# Nanobody design against a rubrerythrin diiron-binding domain-containing protein

Target: MVIIKKLSKMIGEELNDAEKYIECALKYKDEHPALAKLFAALSSEEMEHHNRLHAAVVQIINEYRQTQGEPPEAMQAVYDYVHEQQIEKATEIKLMQATFREP

Starting nanobody, numbered sequentially: EVQLVESGGGLVQPGGSLRLSCAASGFTSILALYIGWVRRAPGKGEELVARTLLVYGDTSYADSVKGRFTISADISKNTAYLQMNSLRVEDTAVYYCAKLSTRLGSPSNEVEYWGQGTLVTVSS

Here is the predicted structure of the unmutated complex.
Amino acid sequence: MVIIKKLSKMIGEELNDAEKYIECALKYKDEHPALAKLFAALSSEEMEHHNRLHAAVVQIINEYRQTQGEPPEAMQAVYDYVHEQQIEKATEIKLMQATFREP
Amino acid sequence: EVQLVESGGGLVQPGGSLRLSCAASGFTSILALYIGWVRRAPGKGEELVARTLLVYGDTSYADSVKGRFTISADISKNTAYLQMNSLRVEDTAVYYCAKLSTRLGSPSNEVEYWGQGTLVTVSS
């Protein structure tokens, strides 16, 4: 479905922004602590955007199954692969956020 | 390949509490896993009592345990926990930590990997 492809691209953009912010937070934690805290907060906000978009993808796929049946196997495989990559990326971001919170 | 090792089972009186642990080993963070707690009692089938995809904070509980059981995690120990409060005799079972499928949009959460199980006995 074209809309799932668009949402997946938008999720990727949110994850990239979240990563950029947490990387900046870590880089400036000692030199600019107030600015670093702002970057960490912005990173968390981008992760919330990602979560909401992911929920929309899940809802659309579930509605498709209720009305159209199972998606074609090749299409499902692509969606699952992209989702696995998104989980890996989100995990890396969350680990960096946890590192930032350490003394 | 991830391995899941559960622990913390034991004997407890009705109304008591236990905390089960599910340690993930290998190179995979617990955050990236869809973790389920499944229990099996004698003469009963399997029941998924709790599940979570920690990276999203997407957690749900079976009605039979809702309000009594709580999932948590310690990222630094790569470990998920199931806090079981207000335990009842009918909670007696072998509890498994399981890796569930992350198949997108699926209502089915097939178990991809089972831990060894830890026995919880609730008895006077």

All structures, and all judgments of whether a change helps binding, are computed rather than measured.

## CDR1 and the CDR3 loop

Step 1 is Leu31Asp+Arg103Leu. Binder Leu31 rests on target Thr91, Lys94 and Leu95, while Arg103 pairs with target Glu70 and lies against Gln76 and Asp80, near Arg65. Incorporating both changes is predicted to reduce affinity sharply, so the start remains the working design. No reliable placement emerges. Lost nonpolar packing or the lost salt bridge could be responsible.

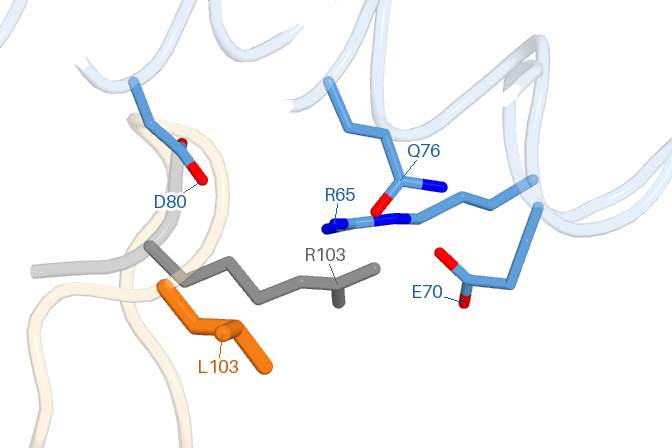
Arg103Leu near target Arg65, Glu70, Gln76 and Asp80, with the old side chain gray, the new orange and target residues blue. Dashes in these pictures mark polar contacts in a single prediction; only those that persist from model to model count as bonds in the text.

Step 2, Arg103Ser+Leu104Tyr, replaces that arginine and a leucine touching target Ile61, Tyr79 and His83. Next to the working design, this variant is expected to bind about equally well, and it is not kept. Tyrosine additionally reaches target His54, Val57 and Val58, perhaps offsetting the serine's scant contact.

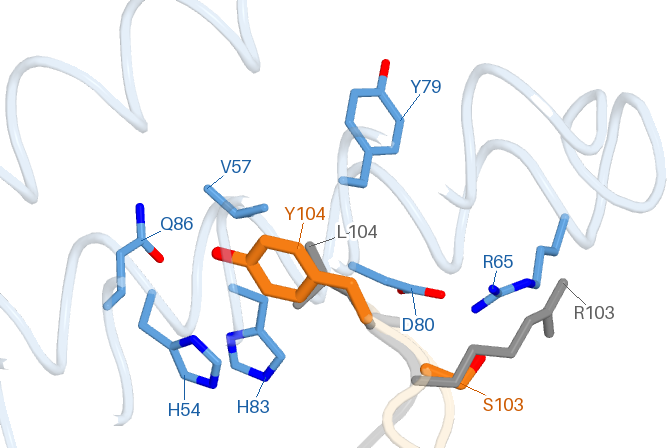
Arg103Ser+Leu104Tyr with target His54, Val57, Tyr79, Asp80 and His83.

Step 3, Gly105Ala, alters a glycine whose backbone hydrogen-bonds to target Arg65. The variant is a stronger predicted binder and becomes the working design. The backbone now bonds to target Gln76, and binder Leu104 settles against target Arg65 and Gln76. The methyl group may restrict a flexible loop.

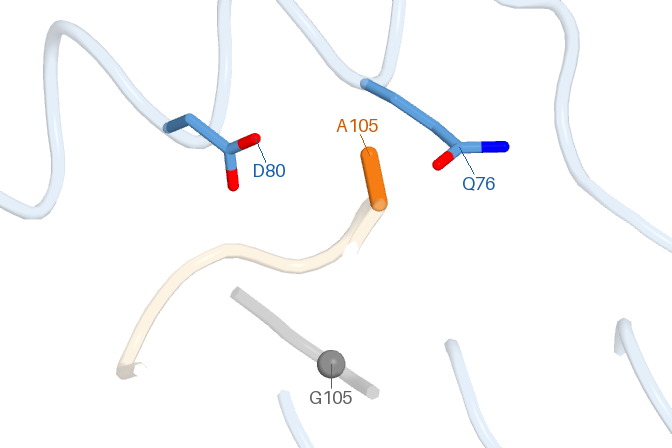
Gly105Ala with target Gln76 and Asp80, the old binder overlaid on the new pose.

Step 4, Glu112Asp, shortens a CDR3 residue with no lasting target contact. It disfavors modelled binding and is dropped. Aspartate makes no steady contact either, but binder Ala105 loses its bond to target Gln76, suggesting an indirect effect on loop shape.

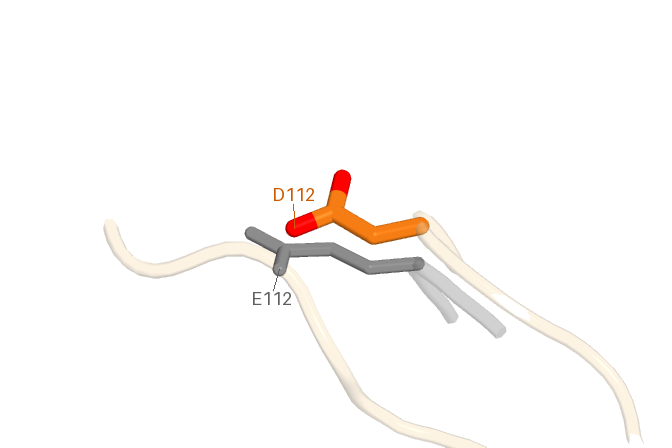
Glu112Asp, with no target residue near enough to draw.

Step 5, Leu104Met, replaces a leucine nestled among target Ile61, Arg65, Gln76 and Tyr79. Predicted binding is diminished, so leucine stays. Methionine reaches target Pro71 and Met75, but binder residues 102, 103 and 105 lose contacts. The longer chain may unseat its neighbors.

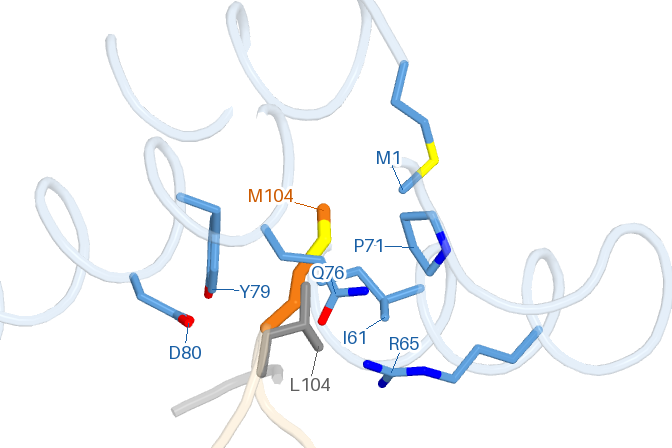
Leu104Met with target Ile61, Arg65, Pro71, Gln76 and Tyr79.

Step 6 is Arg103Ser+Ala105Phe. The arginine lies against target Asp80, and the alanine's backbone bonds to target Gln76. With both changes in place, the binder is predicted to bind better, and they are carried forward. Serine hydrogen-bonds to Asp80, while phenylalanine spreads across target Ile61, Pro71, Gln76, Tyr79 and Asp80. Filling this partly nonpolar patch probably helps, though neither change is isolated.

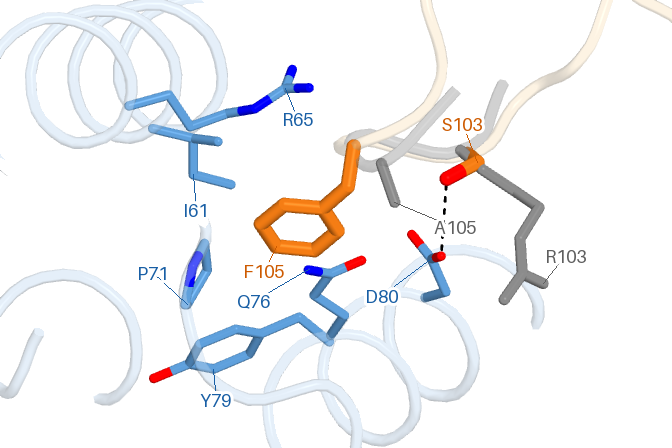
Arg103Ser+Ala105Phe with target Ile61, Pro71, Tyr79 and Asp80, the old binder overlaid on the new pose.

## CDR2 and the target surface from Asp80 to Lys94

Step 7 is Leu53Phe+Ser103Arg. The leucine has no steady target partner, and the serine bonds to target Asp80. Incorporating the pair is predicted to leave affinity about the same, and neither is kept. Phenylalanine meets target His83 and Ile87, and arginine forms a salt bridge with Asp80, which binder Phe105 stops touching. Gains and losses may cancel.

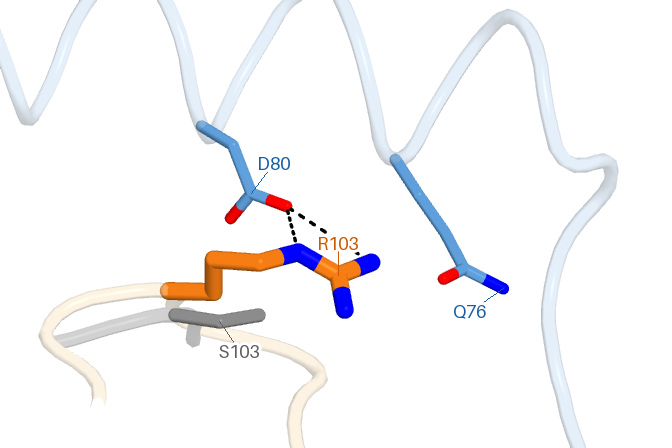
Ser103Arg with target Gln76 and Asp80.

Step 8, Leu53Phe+Gly57Asp, changes two residues that lack steady target contacts. Next to the working design, the variant is modelled to bind better, and it takes over. Phenylalanine lies on target Ile87, aspartate forms a salt bridge with target Lys94, and binder Tyr56 gains a hydrogen bond to target His54. The charge pairing is a plausible contributor, but neither change is tested alone.

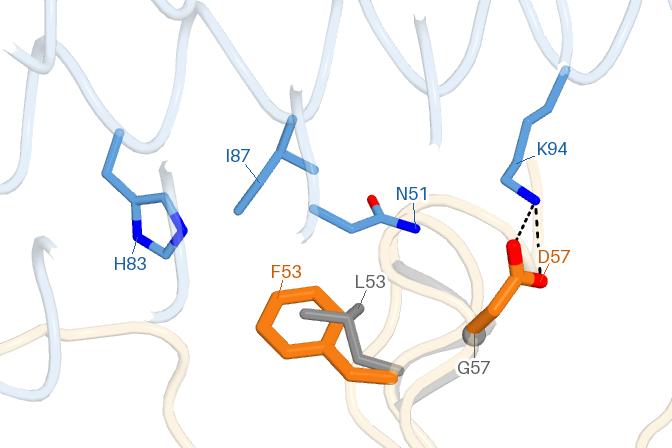
Leu53Phe+Gly57Asp with target Asn51, His83, Ile87 and Lys94.

## The Pro71 patch and the target histidines

Step 9 is Ala32Gln+Phe105Tyr. The alanine touches target Thr91, and the phenylalanine covers the patch around target Pro71. The variant is essentially no different in predicted binding and is set aside. Glutamine still touches Thr91 and tyrosine covers much the same patch, so both appear tolerated.

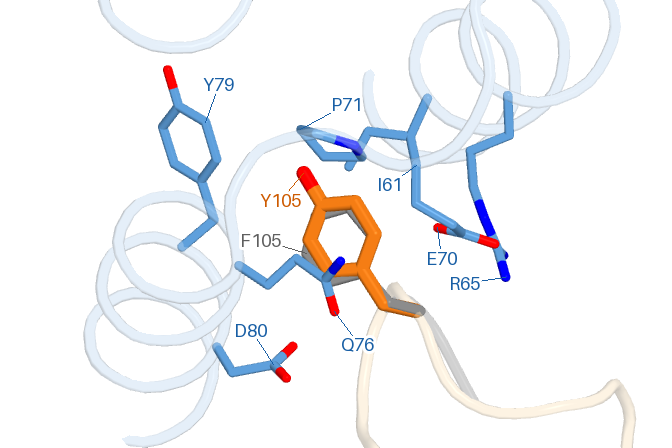
Phe105Tyr with target Ile61, Arg65, Pro71, Gln76 and Tyr79.

Step 10, Tyr56Ser+Phe105Tyr, repeats that ring swap and replaces a tyrosine that lies against target His50, Asn51 and His54 and hydrogen-bonds to His54 and His83. The pair strongly disfavors computed binding and is dropped. Serine retains only a backbone bond to Asn51. Since Phe105Tyr appears tolerated in step 9, losing binder Tyr56 is the likely cause.

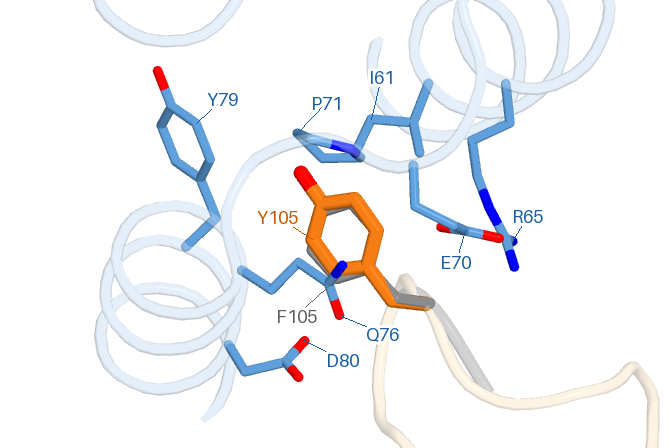
Phe105Tyr among target Ile61, Arg65, Pro71, Gln76 and Tyr79.

Step 11, Thr102Tyr, replaces a threonine that touches target Ile87 and bonds through its backbone to target His83. Modelled binding is diminished, so threonine stays. Tyrosine leans on His83 but keeps neither original interaction, suggesting that the ring is too bulky here.

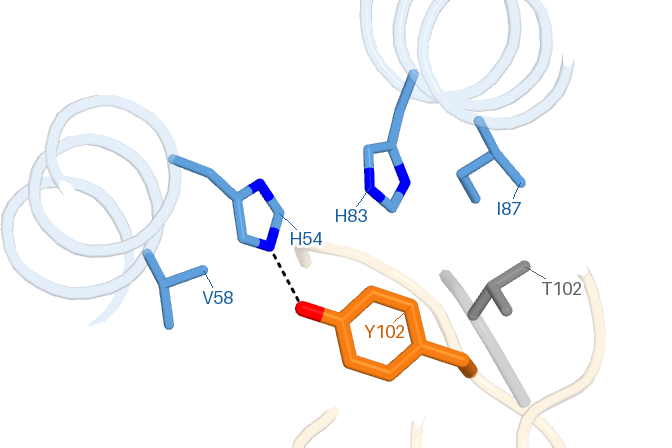
Thr102Tyr with target His54, Val58, His83 and Ile87.

## Around target Lys94 and Asp80

Step 12 is Leu31Asn+Leu54Gln. Binder Leu31 rests on target Lys94 and Leu95, while Leu54 only grazes Lys94. With both changes, the binder is expected to bind about the same, and the leucines stay. The amides make little contact, and binder Asp57 gains a hydrogen bond to target Asn51. Neither leucine seems essential.

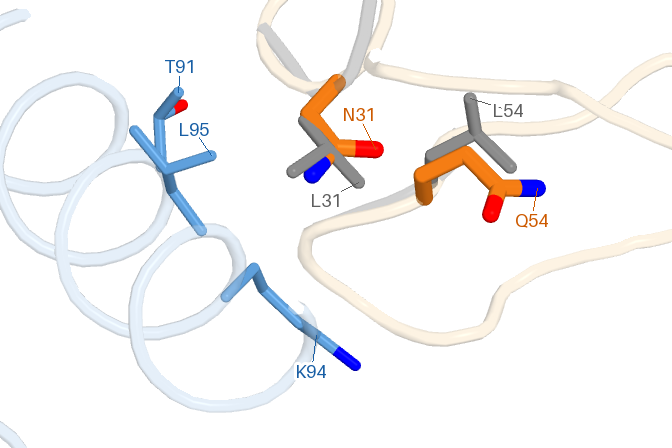
Leu31Asn+Leu54Gln with target Thr91, Lys94 and Leu95.

Step 13, Leu31Trp+Ser103His, enlarges that CDR1 leucine and the serine bonded to target Asp80. Incorporating them is predicted to reduce affinity, and both are dropped. Tryptophan adds contact with target Thr91. Histidine touches Asp80 without a hydrogen bond, and binder Phe105 loses its Asp80 contact. These losses may explain the decline, although tryptophan could contribute.

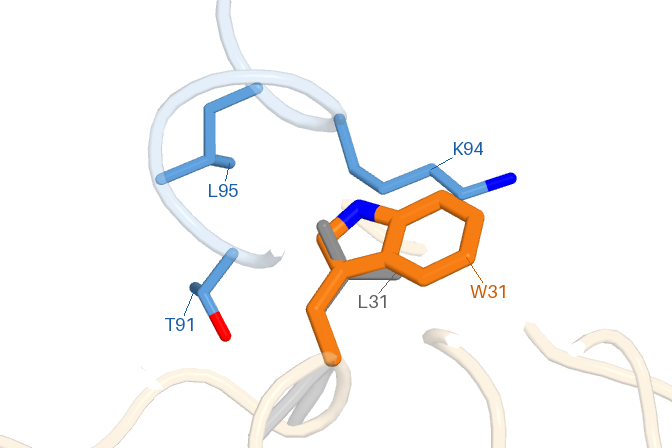
Leu31Trp with target Thr91, Lys94 and Leu95.

Step 14, Asp57Leu+Ser103Tyr, replaces the polar partners of target Lys94 and Asp80. Next to the working design, the variant is computed to bind worse and is discarded. Leucine hardly reaches Lys94, and tyrosine merely rests on Asp80. Losing the salt bridge, the hydrogen bond or both probably matters.

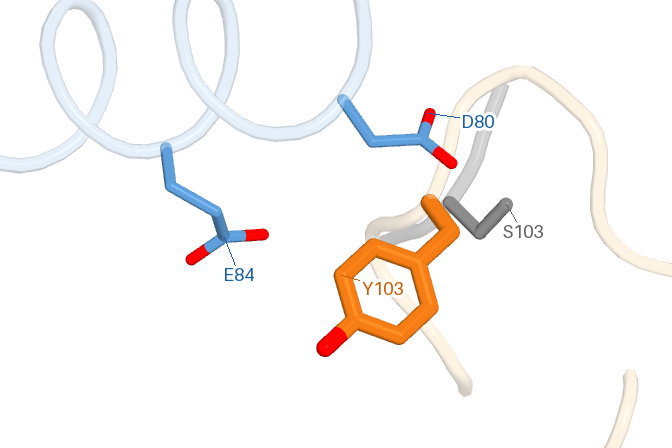
Ser103Tyr with target Asp80 and Glu84.

Step 15, Leu31Gly+Ser103Asn, changes the leucine on target Lys94 and Leu95 and the serine on target Asp80. The variant is a weaker predicted binder and is not kept. Both new residues only brush the target, and binder Leu104 and Phe105 lose their hold on Asp80, which suggests a disturbed CDR3.

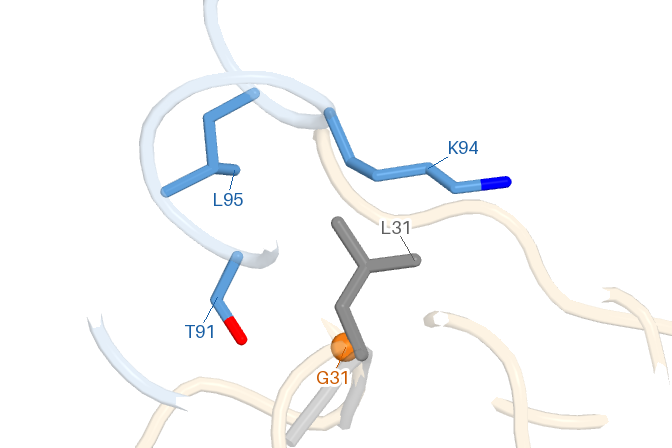
Leu31Gly with target Thr91, Lys94 and Leu95.

Step 16 is Ser103Asn alone, again replacing the serine bonded to target Asp80. It disfavors predicted binding, so serine stays. Asparagine touches Asp80 without bonding to it, and Asp80 also loses binder Leu104's backbone bond and Phe105's packing. This disruption could account for step 15 too.

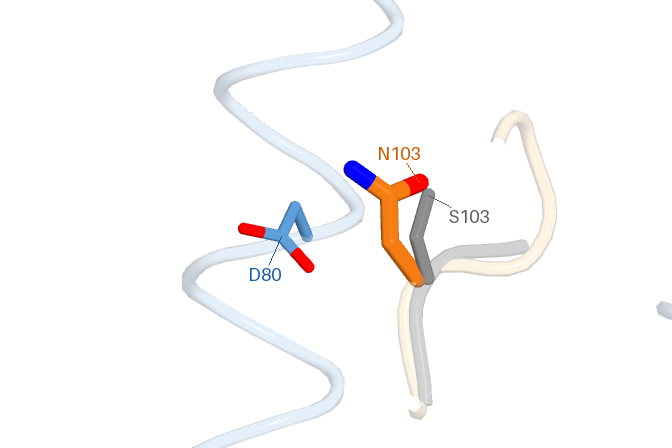
Ser103Asn with target Asp80.

## The aromatic contacts and the CDR1 edge

Step 17 is Tyr56Phe+Phe105Gly. The tyrosine bonds to target His54 and His83, and the phenylalanine covers the target's Pro71 patch. Predicted binding is greatly diminished, and the pair is dropped. Binder Phe56 still sits among the histidines but has no hydroxyl to bond with them, while glycine leaves the patch largely bare. Either loss could be costly.

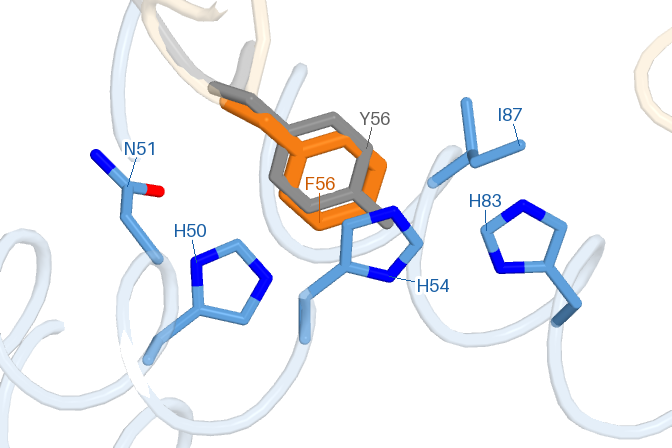
Tyr56Phe with target His50, Asn51, His54, His83 and Ile87.

Step 18, Phe53Trp+Tyr56His, changes the ring on target Ile87 and the same tyrosine. With both in place, the binder is expected to bind worse, and neither is kept. Tryptophan touches target His83 and Ile87. Histidine bonds to target His50 and His83 but loses the bonds to His54 and Asn51, so it may substitute poorly, though tryptophan's bulk could also matter.

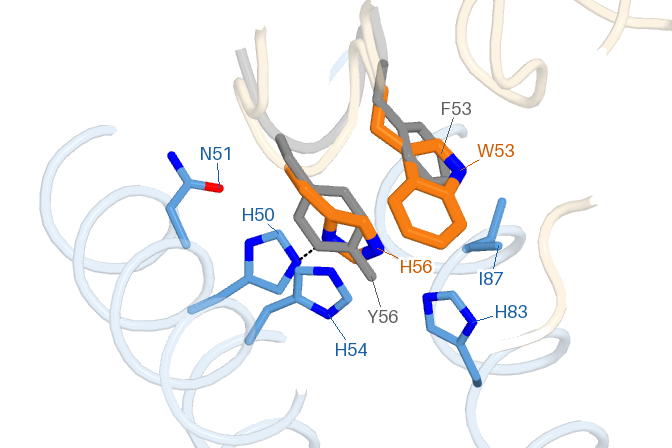
Phe53Trp+Tyr56His with target His50, Asn51, His54, His83 and Ile87.

Step 19, Leu31Gly alone, removes the side chain resting on target Lys94 and Leu95. Incorporating it is predicted to leave affinity about unchanged, and leucine stays. Glycine only skims target Thr91, so this packing seems dispensable, which again points to Ser103Asn in step 15.

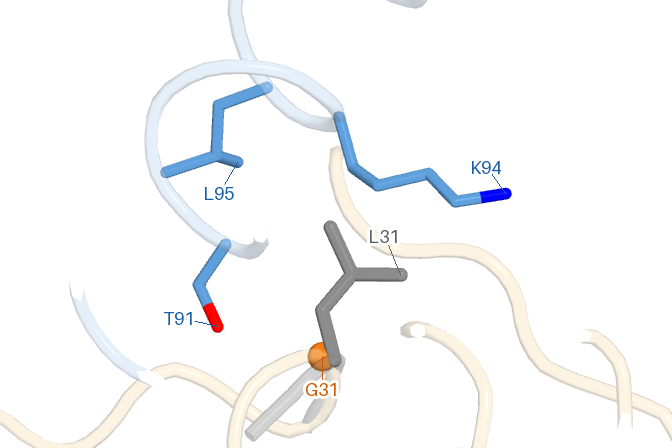
Leu31Gly beside target Thr91, Lys94 and Leu95.

## The whole interface

The best design, from step 8, carries Leu53Phe+Gly57Asp+Arg103Ser+Gly105Phe. It is predicted to bind far better than the start, with a confidently modelled interface.

Final sequence: EVQLVESGGGLVQPGGSLRLSCAASGFTSILALYIGWVRRAPGKGEELVARTFLVYDDTSYADSVKGRFTISADISKNTAYLQMNSLRVEDTAVYYCAKLSTSLFSPSNEVEYWGQGTLVTVSS

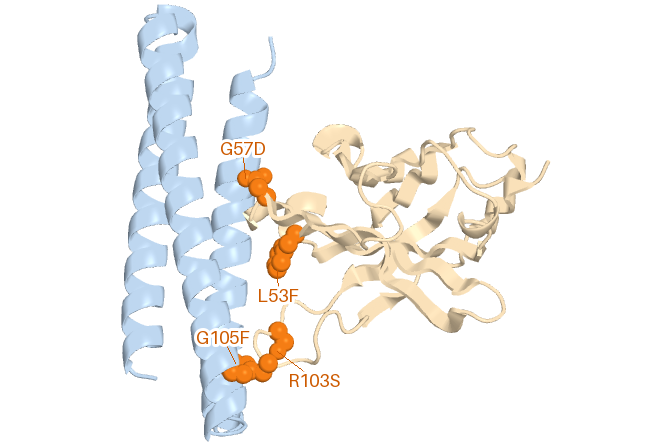
The final complex, with the target pale blue, the binder pale orange and side chains that differ from the start as orange spheres.

In the binder's CDR2, the predictions favor tyrosine at 56, offering both a ring and a hydroxyl to the target histidines. They also favor phenylalanine at 53 on target Ile87 together with aspartate at 57 opposite target Lys94.

In CDR3, they favor compact threonine at 102, leucine over methionine at 104, and phenylalanine or tyrosine at 105 against target Ile61, Pro71 and Tyr79. Position 103 fares best when it bonds to target Asp80, as serine does and arginine also can.

Binder position 31 tolerates glycine or asparagine, although variants containing aspartate or tryptophan there fare worse alongside other changes. The predictions argue against replacing Tyr56, removing the ring at 105, putting tyrosine at 102, shortening Glu112, or giving 103 a side chain that presses on Asp80 without bonding to it.